Engineer: This site mixes charged side chains with small nonpolar patches on a mostly helical surface. How does an antibody cover the patches without leaving buried charges unpaired? The target sequence comes from Klebsiella pneumoniae 7-alpha-hydroxysteroid dehydrogenase.

Target: MNNSAKIALVTGGSRGLGRATVEALAQRGVNVVLTYKTCLAEANEVVTRVEALGARAIALPFSAGRNRHL

Starting antibody Fv: VH: EVQLVESGGGLVKPGGSLRLSCAASGFTIGDQQANWVRQAPGKGLEWVGRIKQKAAGSPTDYAAPVKGRFTISRDDSKNTLYLQMNSLKSEDTAVYYCTTVILDSSTGNLYFYWGQGTLVTVSS VL: QSVLTQPPSVSGAPGQRVTISCTGSSSNIGGGRKVYWYQQLPGTAPKLIIYGDNLRPSGVPDRFSASKSGPSASLAITGLQAEDEADYYCQSFDNSVNDGVVFGTGTKVTVL

Backbone model:
């Protein structure tokens, strides 16, 4: 019965072609995990726009996993 | 030109049924999430329910006061969204709006569209 | 059903700043969910003026701004004009009802 929500990972999803990809996926109802390098504000705007289009998103910093492993 | 046009409102007795339509033009309604929102005369906005994109399987969600009584559907061949309302009560009296959000991929702009609404009156 | 609380009315003279509060709970605004603001002129459908806490759609003047802190959000209108006299609604999503939409109680803005 449960329709598994589709989740896509898009690296560099906060600007440029990555953002366009994230937003196109959101328009189709695909949930997104995106990464960004430096600008949290840009990433949060993309998350907000994904949510306005009716999907869910989370934004992760590009190097968060590496930093946490050190 | 993007438009949403609601129709099918009218006077109905308590316990009755009514089907509202939301005809979309200038875009494909099945490519978008859409919501029904209502407003009782002189009152505030109240969410009724939503239908998600065809590509996501068109799942629906409903507000508690209407769940089990109202059904949202879409006919993609007619580019039209529907709200089937059953077991109507006086508190369902409202103007009913359909709404959607469209991404213009060429500009990156989001556009938020509302129809002009259709009045449903439930009165004995 | 969940609702976001707004003052019933606020007023200001032309050119002044008015603010409208919107208070939710931990299942919506307080849980990090985004806030949207609508303007409804008399006899018309609502128009979105703020999405995603503080972003303006194309064509909305920058004298409309918004912020969010904890369970509360605020809409500010600076340079108040006669055409700003309308009802204003906040909106968010509620985690406890499968991302259901919740609206505020509405605020009438009167221009003196």
């Amino acid at each position: 019965m449960n329709n598994s929500a589709k989740i896509a990972l898009v690296t560099g999803g906060s600007r440029g072609l990555g953002r366009a990809t994230v937003e196109a996926l959101a328009q189709r109802g695909v949930n997104v995990v995106l990464t960004y390098k430096t600008c949290l504000a840009e990433a949060n705007e993309v998350v907000t726009r994904v949510e306005a289009l009716g999907a869910r998103a989370i934004a992760l910093p590009f190097s968060a996993g590496r930093n946490r492993h050190l | 030109e993007v438009q949403l046009v609601e129709s099918g409102g009218g006077l109905v007795k308590p316990g009755g049924s009514l089907r509202l339509s939301c005809a979309a033009s200038g875009f494909t309604i099945g490519d978008q999430q859409a919501n029904w929102v209502r407003q009782a005369p002189g009152k505030g906005l109240e969410w009724v329910g939503r239908i998600k994109q065809k590509a996501a399987g068109s799942p629906t969600d409903y507000a508690a006061p209407v769940k089990g009584r109202f059904t949202i559907s879409r006919d993609d061949s007619k580019n039209t969204l529907y709200l089937q309302m059953n077991s109507l009560k006086s508190e369902d009296t409202a103007v009913y709006y359909c709404t959607t959000v469209i991404l213009d991929s060429s500009t990156g702009n989001l556009y938020f569209y509302w129809g002009q609404g259709t009045l449903v009156t439930v009165s004995s | 059903q969940s609702v976001l609380t707004q003052p019933p009315s606020v007023s200001g003279a032309p050119g002044q700043r008015v603010t409208i509060s919107c208070t939710g709970s931990s299942s919506n605004i307080g849980g990090g969910r985004k806030v949207y603001w609508y303007q409804q002129l008399p006899g018309t459908a609502p128009k979105l003026i703020i999405y995603g806490d503080n972003l303006r759609p194309s064509g909305v003047p920058d004298r409309f701004s918004a912020s969010k802190s904890g369970p509360s959000a605020s809409l500010a209108i600076t340079g108040l004009q006669a055409e700003d006299e309308a009802d204003y609604y906040c909106q968010s999503f509620d985690n406890s009802v499968n991302d259901g939409v919740v609206f505020g109680t509405g605020t009438k803005v009167t221009v003196l």

Analyst: All structures and binding effects here are computed, and none has been tested experimentally. Numbering runs sequentially along each chain. I label antibody residues heavy-chain or light-chain; all others belong to the target.

Engineer: Do heavy-chain D31Q and F112T with light-chain K34N give the target a stronger partner than our starting template?

Analyst: No, an equivalent one is predicted, so the template stays. Light-chain Asn34 hydrogen-bonds to Thr48 and Glu51, which the lysine only grazed, while heavy-chain Thr112 loses the phenylalanine's packing on Ala52. Gain and loss may cancel.

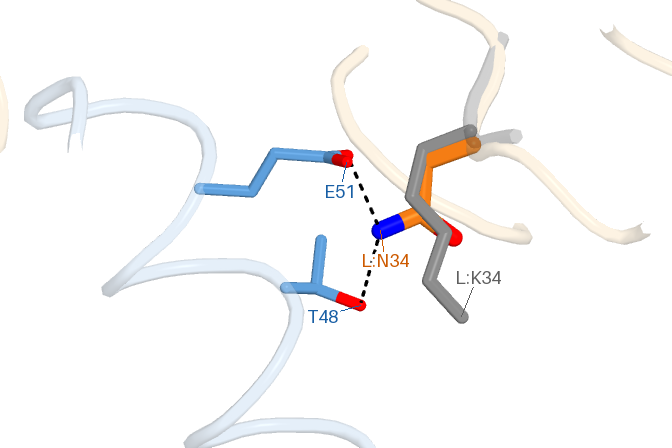
Light-chain K34N is shown with the old side chain gray, the new one orange, and target Thr48 and Glu51 blue. These views use one predicted model apiece and draw its polar contacts as dashes; only those that persist from model to model count as bonds in the text.

Engineer: What happens to binding with light-chain R33F, Y36S and L55I?

Analyst: Predicted binding decreases. In the template, light-chain Leu55 rests against Glu45 and Thr48, and light-chain Arg33 sits near the like-charged Arg56. Removing that repulsion sounds helpful, but the variant has no reliable pose, so contacts cannot explain the result.

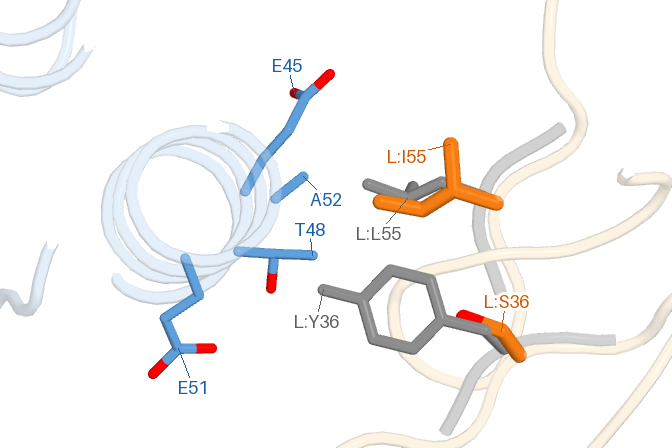
Light-chain L55I and Y36S appear with target Glu45, Thr48, Glu51 and Ala52.

Engineer: Is the variant with heavy-chain A55P and N109K plus light-chain Y36S a poorer binder?

Analyst: No, it is modelled as equivalent, and the template stays. Heavy-chain Pro55 keeps the packing on Arg28 and adds a backbone hydrogen bond to Asn3. Light-chain Ser36 gives up only faint contacts, while light-chain Tyr51 loses its bond to Arg49.

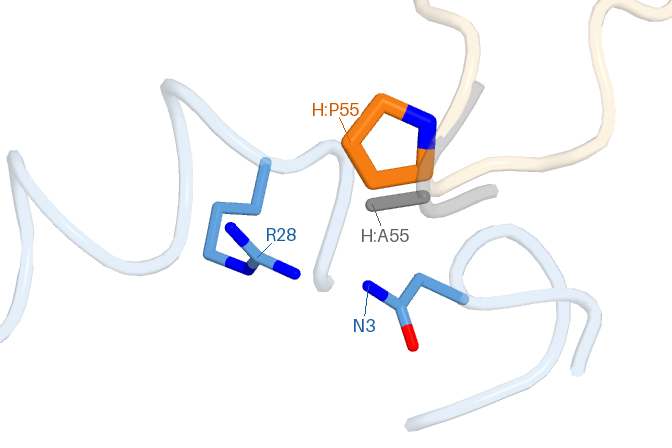
Heavy-chain A55P appears with target Asn3 and Arg28.

Engineer: In which direction do light-chain R33L, G52T and D99K push binding?

Analyst: Sharply downward, in the prediction. No dependable pose emerges. Light-chain Asp99 formed a salt bridge with Arg56, so a lysine there plausibly turns attraction into repulsion, though the other edits may contribute.

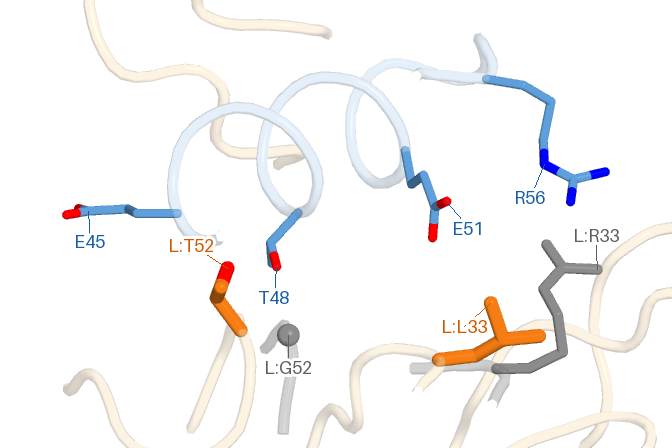
Light-chain R33L and G52T are laid onto the template's pose, with target Glu45, Thr48, Glu51 and Arg56.

Engineer: Do heavy-chain D31G and L103V with light-chain Y51F make a stronger partner?

Analyst: No, a weaker one is expected. Valine has less reach than heavy-chain Leu103, which lay against Glu23 and Leu53, and phenylalanine lacks the hydroxyl of light-chain Tyr51, which bonded to Arg49. With the new pose uncertain, these are only possible causes.

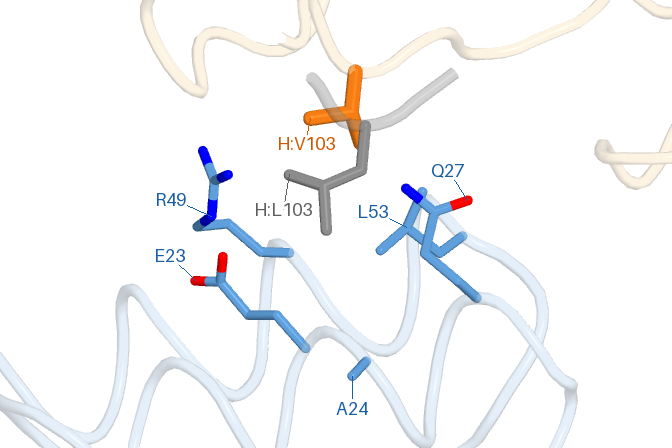
Heavy-chain L103V appears with target Glu23, Arg49 and Leu53.

Engineer: Suppose I introduce heavy-chain Q33M with light-chain K34R and V101T. What happens?

Analyst: Predicted binding increases, and this becomes the template. In CDR-H1, heavy-chain Met33 covers Leu53 as well as Gly54, a reasonable match for a nonpolar patch. In CDR-L1, light-chain Arg34 replaces glancing contacts with a hydrogen bond to Asn44 and packing on Thr48. Either could help; light-chain Thr101 makes no lasting contact.

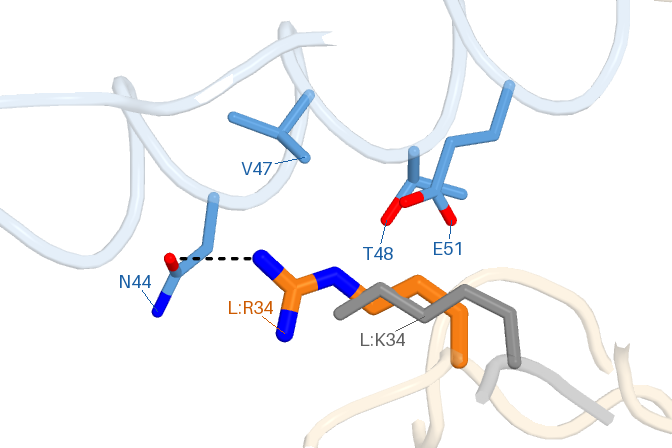
Light-chain K34R appears with target Asn44, Val47, Thr48 and Glu51.

Engineer: Does heavy-chain M33L with light-chain G31A and F93L make a poorer binder?

Analyst: No, a better one is predicted, and all three edits enter the template. Their own contacts don't explain it: heavy-chain Leu33 packs less than methionine did, and the light-chain positions remain marginal. Elsewhere, heavy-chain Lys52 settles against Gly54 and heavy-chain Ala56 against Arg28, so the benefit may be indirect.

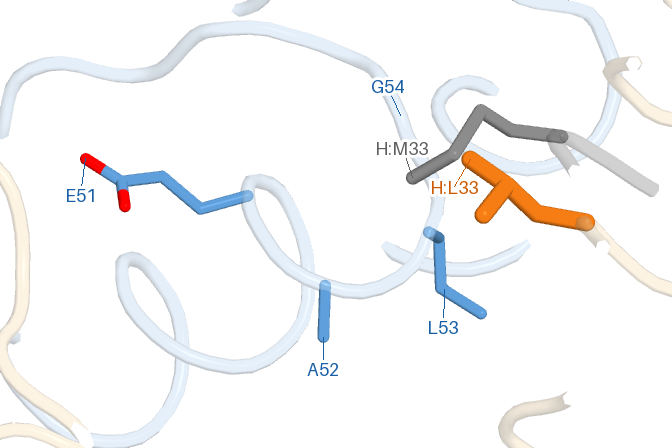
Heavy-chain M33L appears with target Ala52, Leu53 and Gly54.

Engineer: Which way do heavy-chain A56L and S106E with light-chain Y51H push binding?

Analyst: Far downward, as modelled. Heavy-chain Leu56 meets Arg28 just as alanine did, and heavy-chain Glu106 finds no partner. Light-chain His51 loosens the tyrosine's hold on Thr48, and hydrogen bonds to Gln27 and Arg19 vanish elsewhere. The damage may be cumulative.

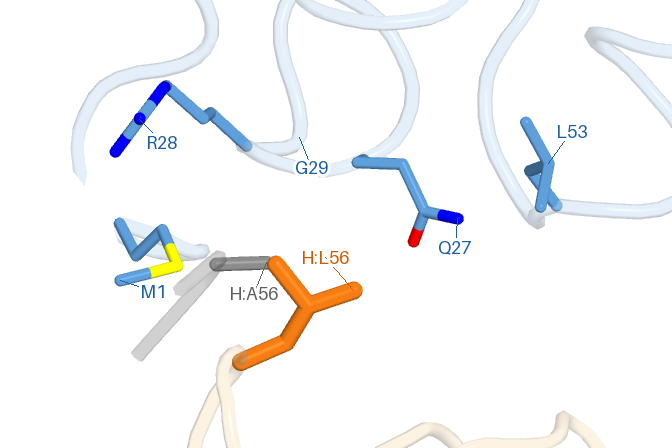
Heavy-chain A56L appears with target Gln27, Arg28 and Gly29.

Engineer: Does heavy-chain L103F with light-chain G52R and D99L give a stronger partner?

Analyst: No, a much weaker one is predicted. Light-chain Arg52 gains hydrogen bonds and a salt bridge to Glu51, but light-chain Arg33 loses its own bridge there. Light-chain Leu99 cannot pair with Arg56's charge, and heavy-chain Phe103 leaves Glu23 and Leu53. The new contacts apparently fail to repay those displaced.

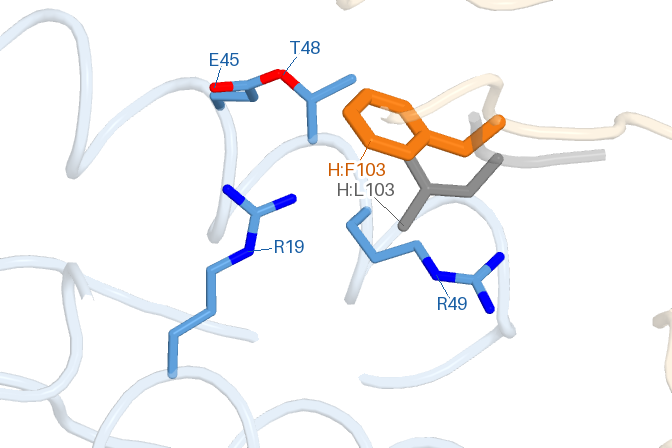
Heavy-chain L103F appears with target Thr48 and Arg49, the old binder laid onto the new pose.

Engineer: What happens with heavy-chain A56G and G108L plus light-chain L55I?

Analyst: Computed binding decreases. Heavy-chain Leu108 adds packing on Arg19 and Arg49, but heavy-chain Gly56 lacks the methyl group to rest on Arg28. Light-chain Ile55 only skims Glu45, perhaps because it branches closer to the backbone than leucine.

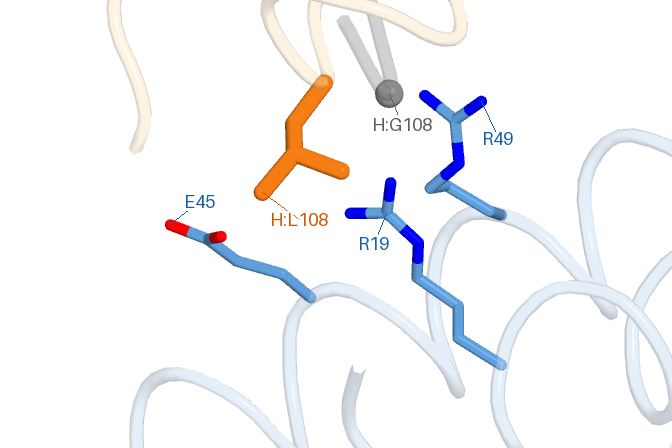
Heavy-chain G108L appears with target Arg19, Glu45 and Arg49.

Engineer: Is the variant with heavy-chain L33M and light-chain R34K and N95S a poorer binder?

Analyst: Yes, poorer by prediction. Heavy-chain Met33 regains packing on Leu53 and Gly54. However, the template's light-chain Arg34 hydrogen-bonds to Asn44, Thr48 and Glu51, whereas lysine merely leans on Thr48. Charge alone seems a poor substitute for arginine's broad, multiple-donor tip.

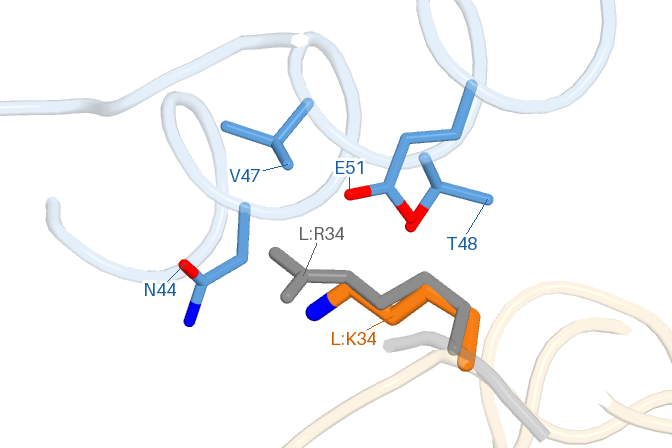
Light-chain R34K appears with target Asn44, Val47, Thr48 and Glu51.

Engineer: In which direction does heavy-chain L33Q with light-chain Y36R and L93P push binding?

Analyst: Steeply downward, the prediction says. Light-chain Arg36 bonds to Ala52's backbone, but heavy-chain Gln33 only brushes Leu53 and Gly54, and heavy-chain Lys52 lets go of Gly54. Light-chain Pro93 loses a faint contact with Glu51 and might distort CDR-L3.

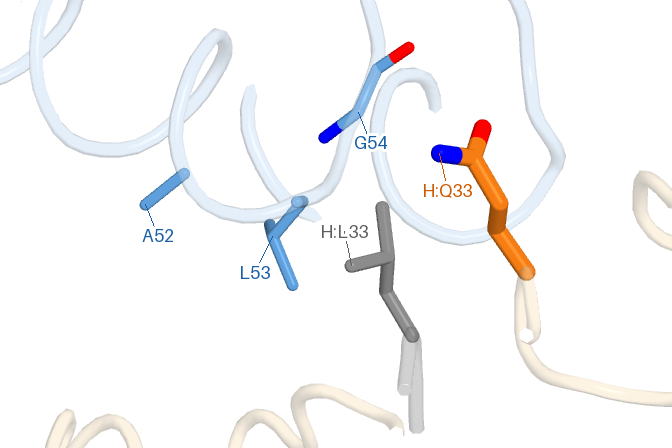
Heavy-chain L33Q appears with target Ala52, Leu53 and Gly54.

Engineer: Do heavy-chain S105P, T107E and F112I give a stronger partner?

Analyst: No, an equivalent one is expected, so the template stands. Heavy-chain Pro105 loses a backbone hydrogen bond to Arg19, while heavy-chain Glu107 packs against that arginine without forming a salt bridge. Heavy-chain Phe112 had little contact to lose.

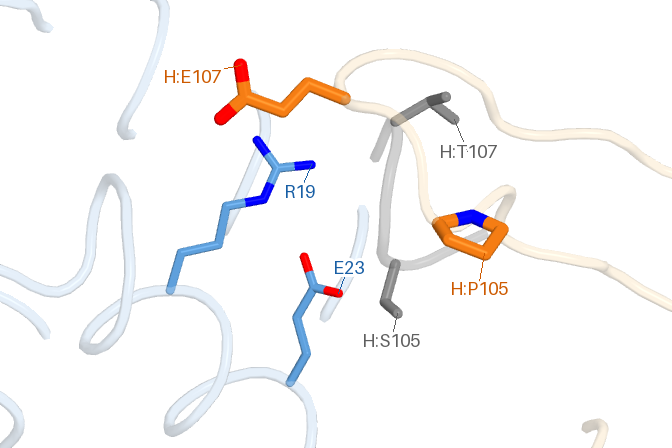
Heavy-chain S105P and T107E appear with target Arg19 and Glu23.

Engineer: What happens if I introduce heavy-chain L33M and K52R with light-chain R34K?

Analyst: Predicted binding decreases. Heavy-chain Arg52 keeps the bond to Gly54's backbone but loses the packing, and heavy-chain Met33 adds little. Light-chain Lys34 again forfeits the arginine's network, which strengthens that suspicion without isolating it.

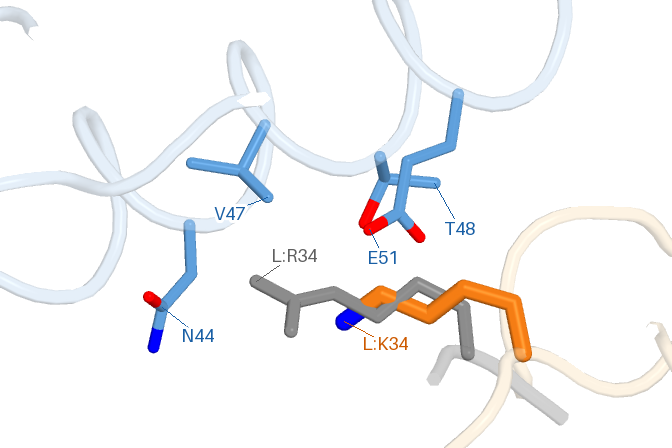
Light-chain R34K is drawn beside target Asn44, Val47, Thr48 and Glu51.

Engineer: Do heavy-chain Q53E and A55P with light-chain L55I make a poorer binder?

Analyst: Yes, as modelled. Heavy-chain Gln53 hydrogen-bonded to Gln27 and Leu53's backbone; glutamate loses both bonds, plausibly because it lacks the amide donor. Heavy-chain Pro55 sits closer against Gln27 and Arg28, but light-chain Ile55 again slackens on Glu45.

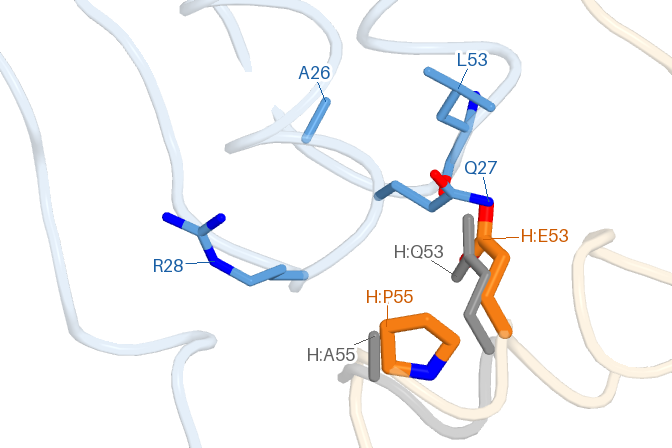
Heavy-chain Q53E and A55P appear with target Gln27, Arg28 and Leu53.

Engineer: Which way do heavy-chain I29L, Q32E and L33M push binding?

Analyst: Upward, by prediction, and this becomes the template. Heavy-chain Glu32 forms a salt bridge with Arg49 where glutamine had no stable contact. Heavy-chain Met33 packs across Ala52, Leu53 and Gly54, while heavy-chain Leu29 stays off the target. Charge pairing and packing may both contribute, this time with light-chain Arg34 retained.

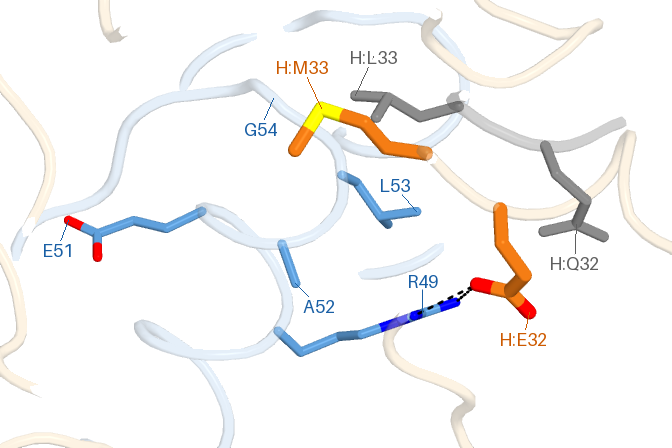
Heavy-chain L33M and Q32E appear with target Arg49, Ala52, Leu53 and Gly54.

Engineer: Do heavy-chain E32A and A56S with light-chain L93Y give a stronger partner?

Analyst: No, a far weaker one is predicted. Heavy-chain Ala32 drops the bridge to Arg49, and the pose shifts. Heavy-chain Ser56 bonds to the backbone of Gln27 and Gly29, and light-chain Tyr93 still meets Glu51. The lost bridge is a likely contributor, though this trial cannot separate the edits.

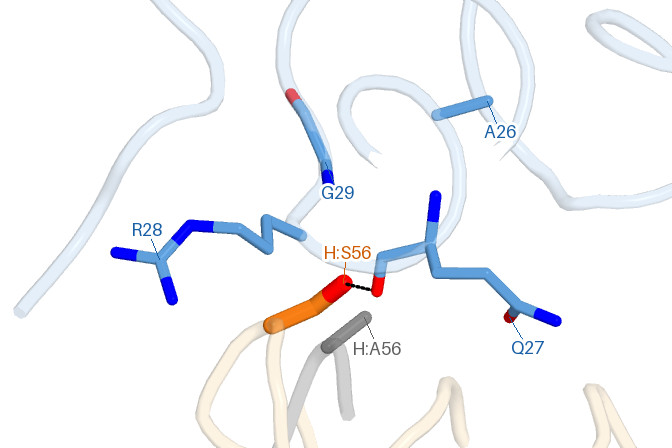
Heavy-chain A56S appears with target Gln27, Arg28 and Gly29.

Engineer: What happens with heavy-chain L110F and light-chain G32H and Y36F?

Analyst: Modelled binding decreases greatly. Heavy-chain Phe110 keeps Thr48 and Arg49 and adds Glu45, while contacts at the light-chain edits change little. Yet CDR-H3 loses backbone bonds to Arg49 and Arg19 and packing on Glu23. The larger ring may displace the loop.

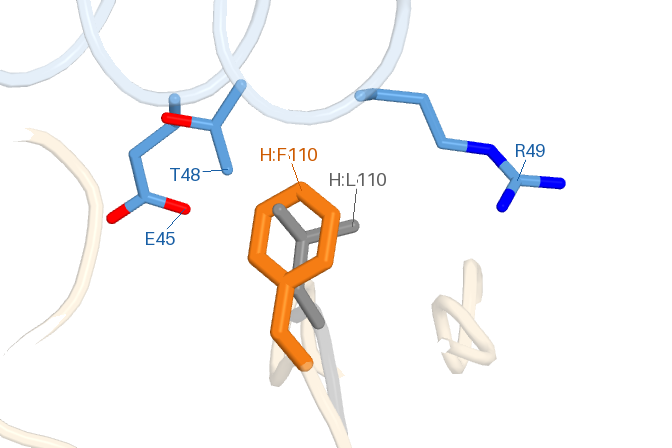
Heavy-chain L110F appears with target Glu45, Thr48 and Arg49.

Engineer: Which design is best overall?

Analyst: The template carrying heavy-chain I29L, Q32E and Q33M with light-chain G31A, K34R, F93L and V101T. It is predicted to bind far better than the start.

Its sequence: VH: EVQLVESGGGLVKPGGSLRLSCAASGFTLGDEMANWVRQAPGKGLEWVGRIKQKAAGSPTDYAAPVKGRFTISRDDSKNTLYLQMNSLKSEDTAVYYCTTVILDSSTGNLYFYWGQGTLVTVSS VL: QSVLTQPPSVSGAPGQRVTISCTGSSSNIGAGRRVYWYQQLPGTAPKLIIYGDNLRPSGVPDRFSASKSGPSASLAITGLQAEDEADYYCQSLDNSVNDGTVFGTGTKVTVL

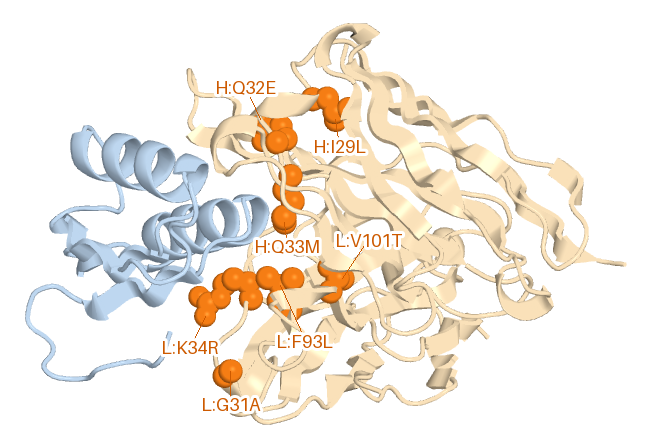
The whole final complex shows the target pale blue, the binder pale orange, and side chains that differ from the start as orange spheres.

Engineer: What does this target want from a binder?

Analyst: The edits came in groups, so preferences at single positions are inferences. The predictions favor pairing its charges: heavy-chain Glu32 with Arg49, light-chain Asp99 with Arg56, and light-chain Arg33 with Glu51. They also favor hydrogen-bond donors: light-chain Arg34 at Asn44, and heavy-chain Lys52 and Gln53 at exposed target backbone.

For packing, they favor methionine or leucine at heavy-chain 33, over Ala52 to Gly54, and leucines at heavy-chain 103 and 110 around Arg49. Light-chain Tyr51 and Leu55 cover Glu45, while heavy-chain 112 appears tolerant.

They disfavor variants that remove those charge pairs, put phenylalanine in place of the CDR-H3 leucines, or carry the seemingly mild light-chain R34K or L55I. On this surface, an added contact seems to help only when it costs little of the surrounding network.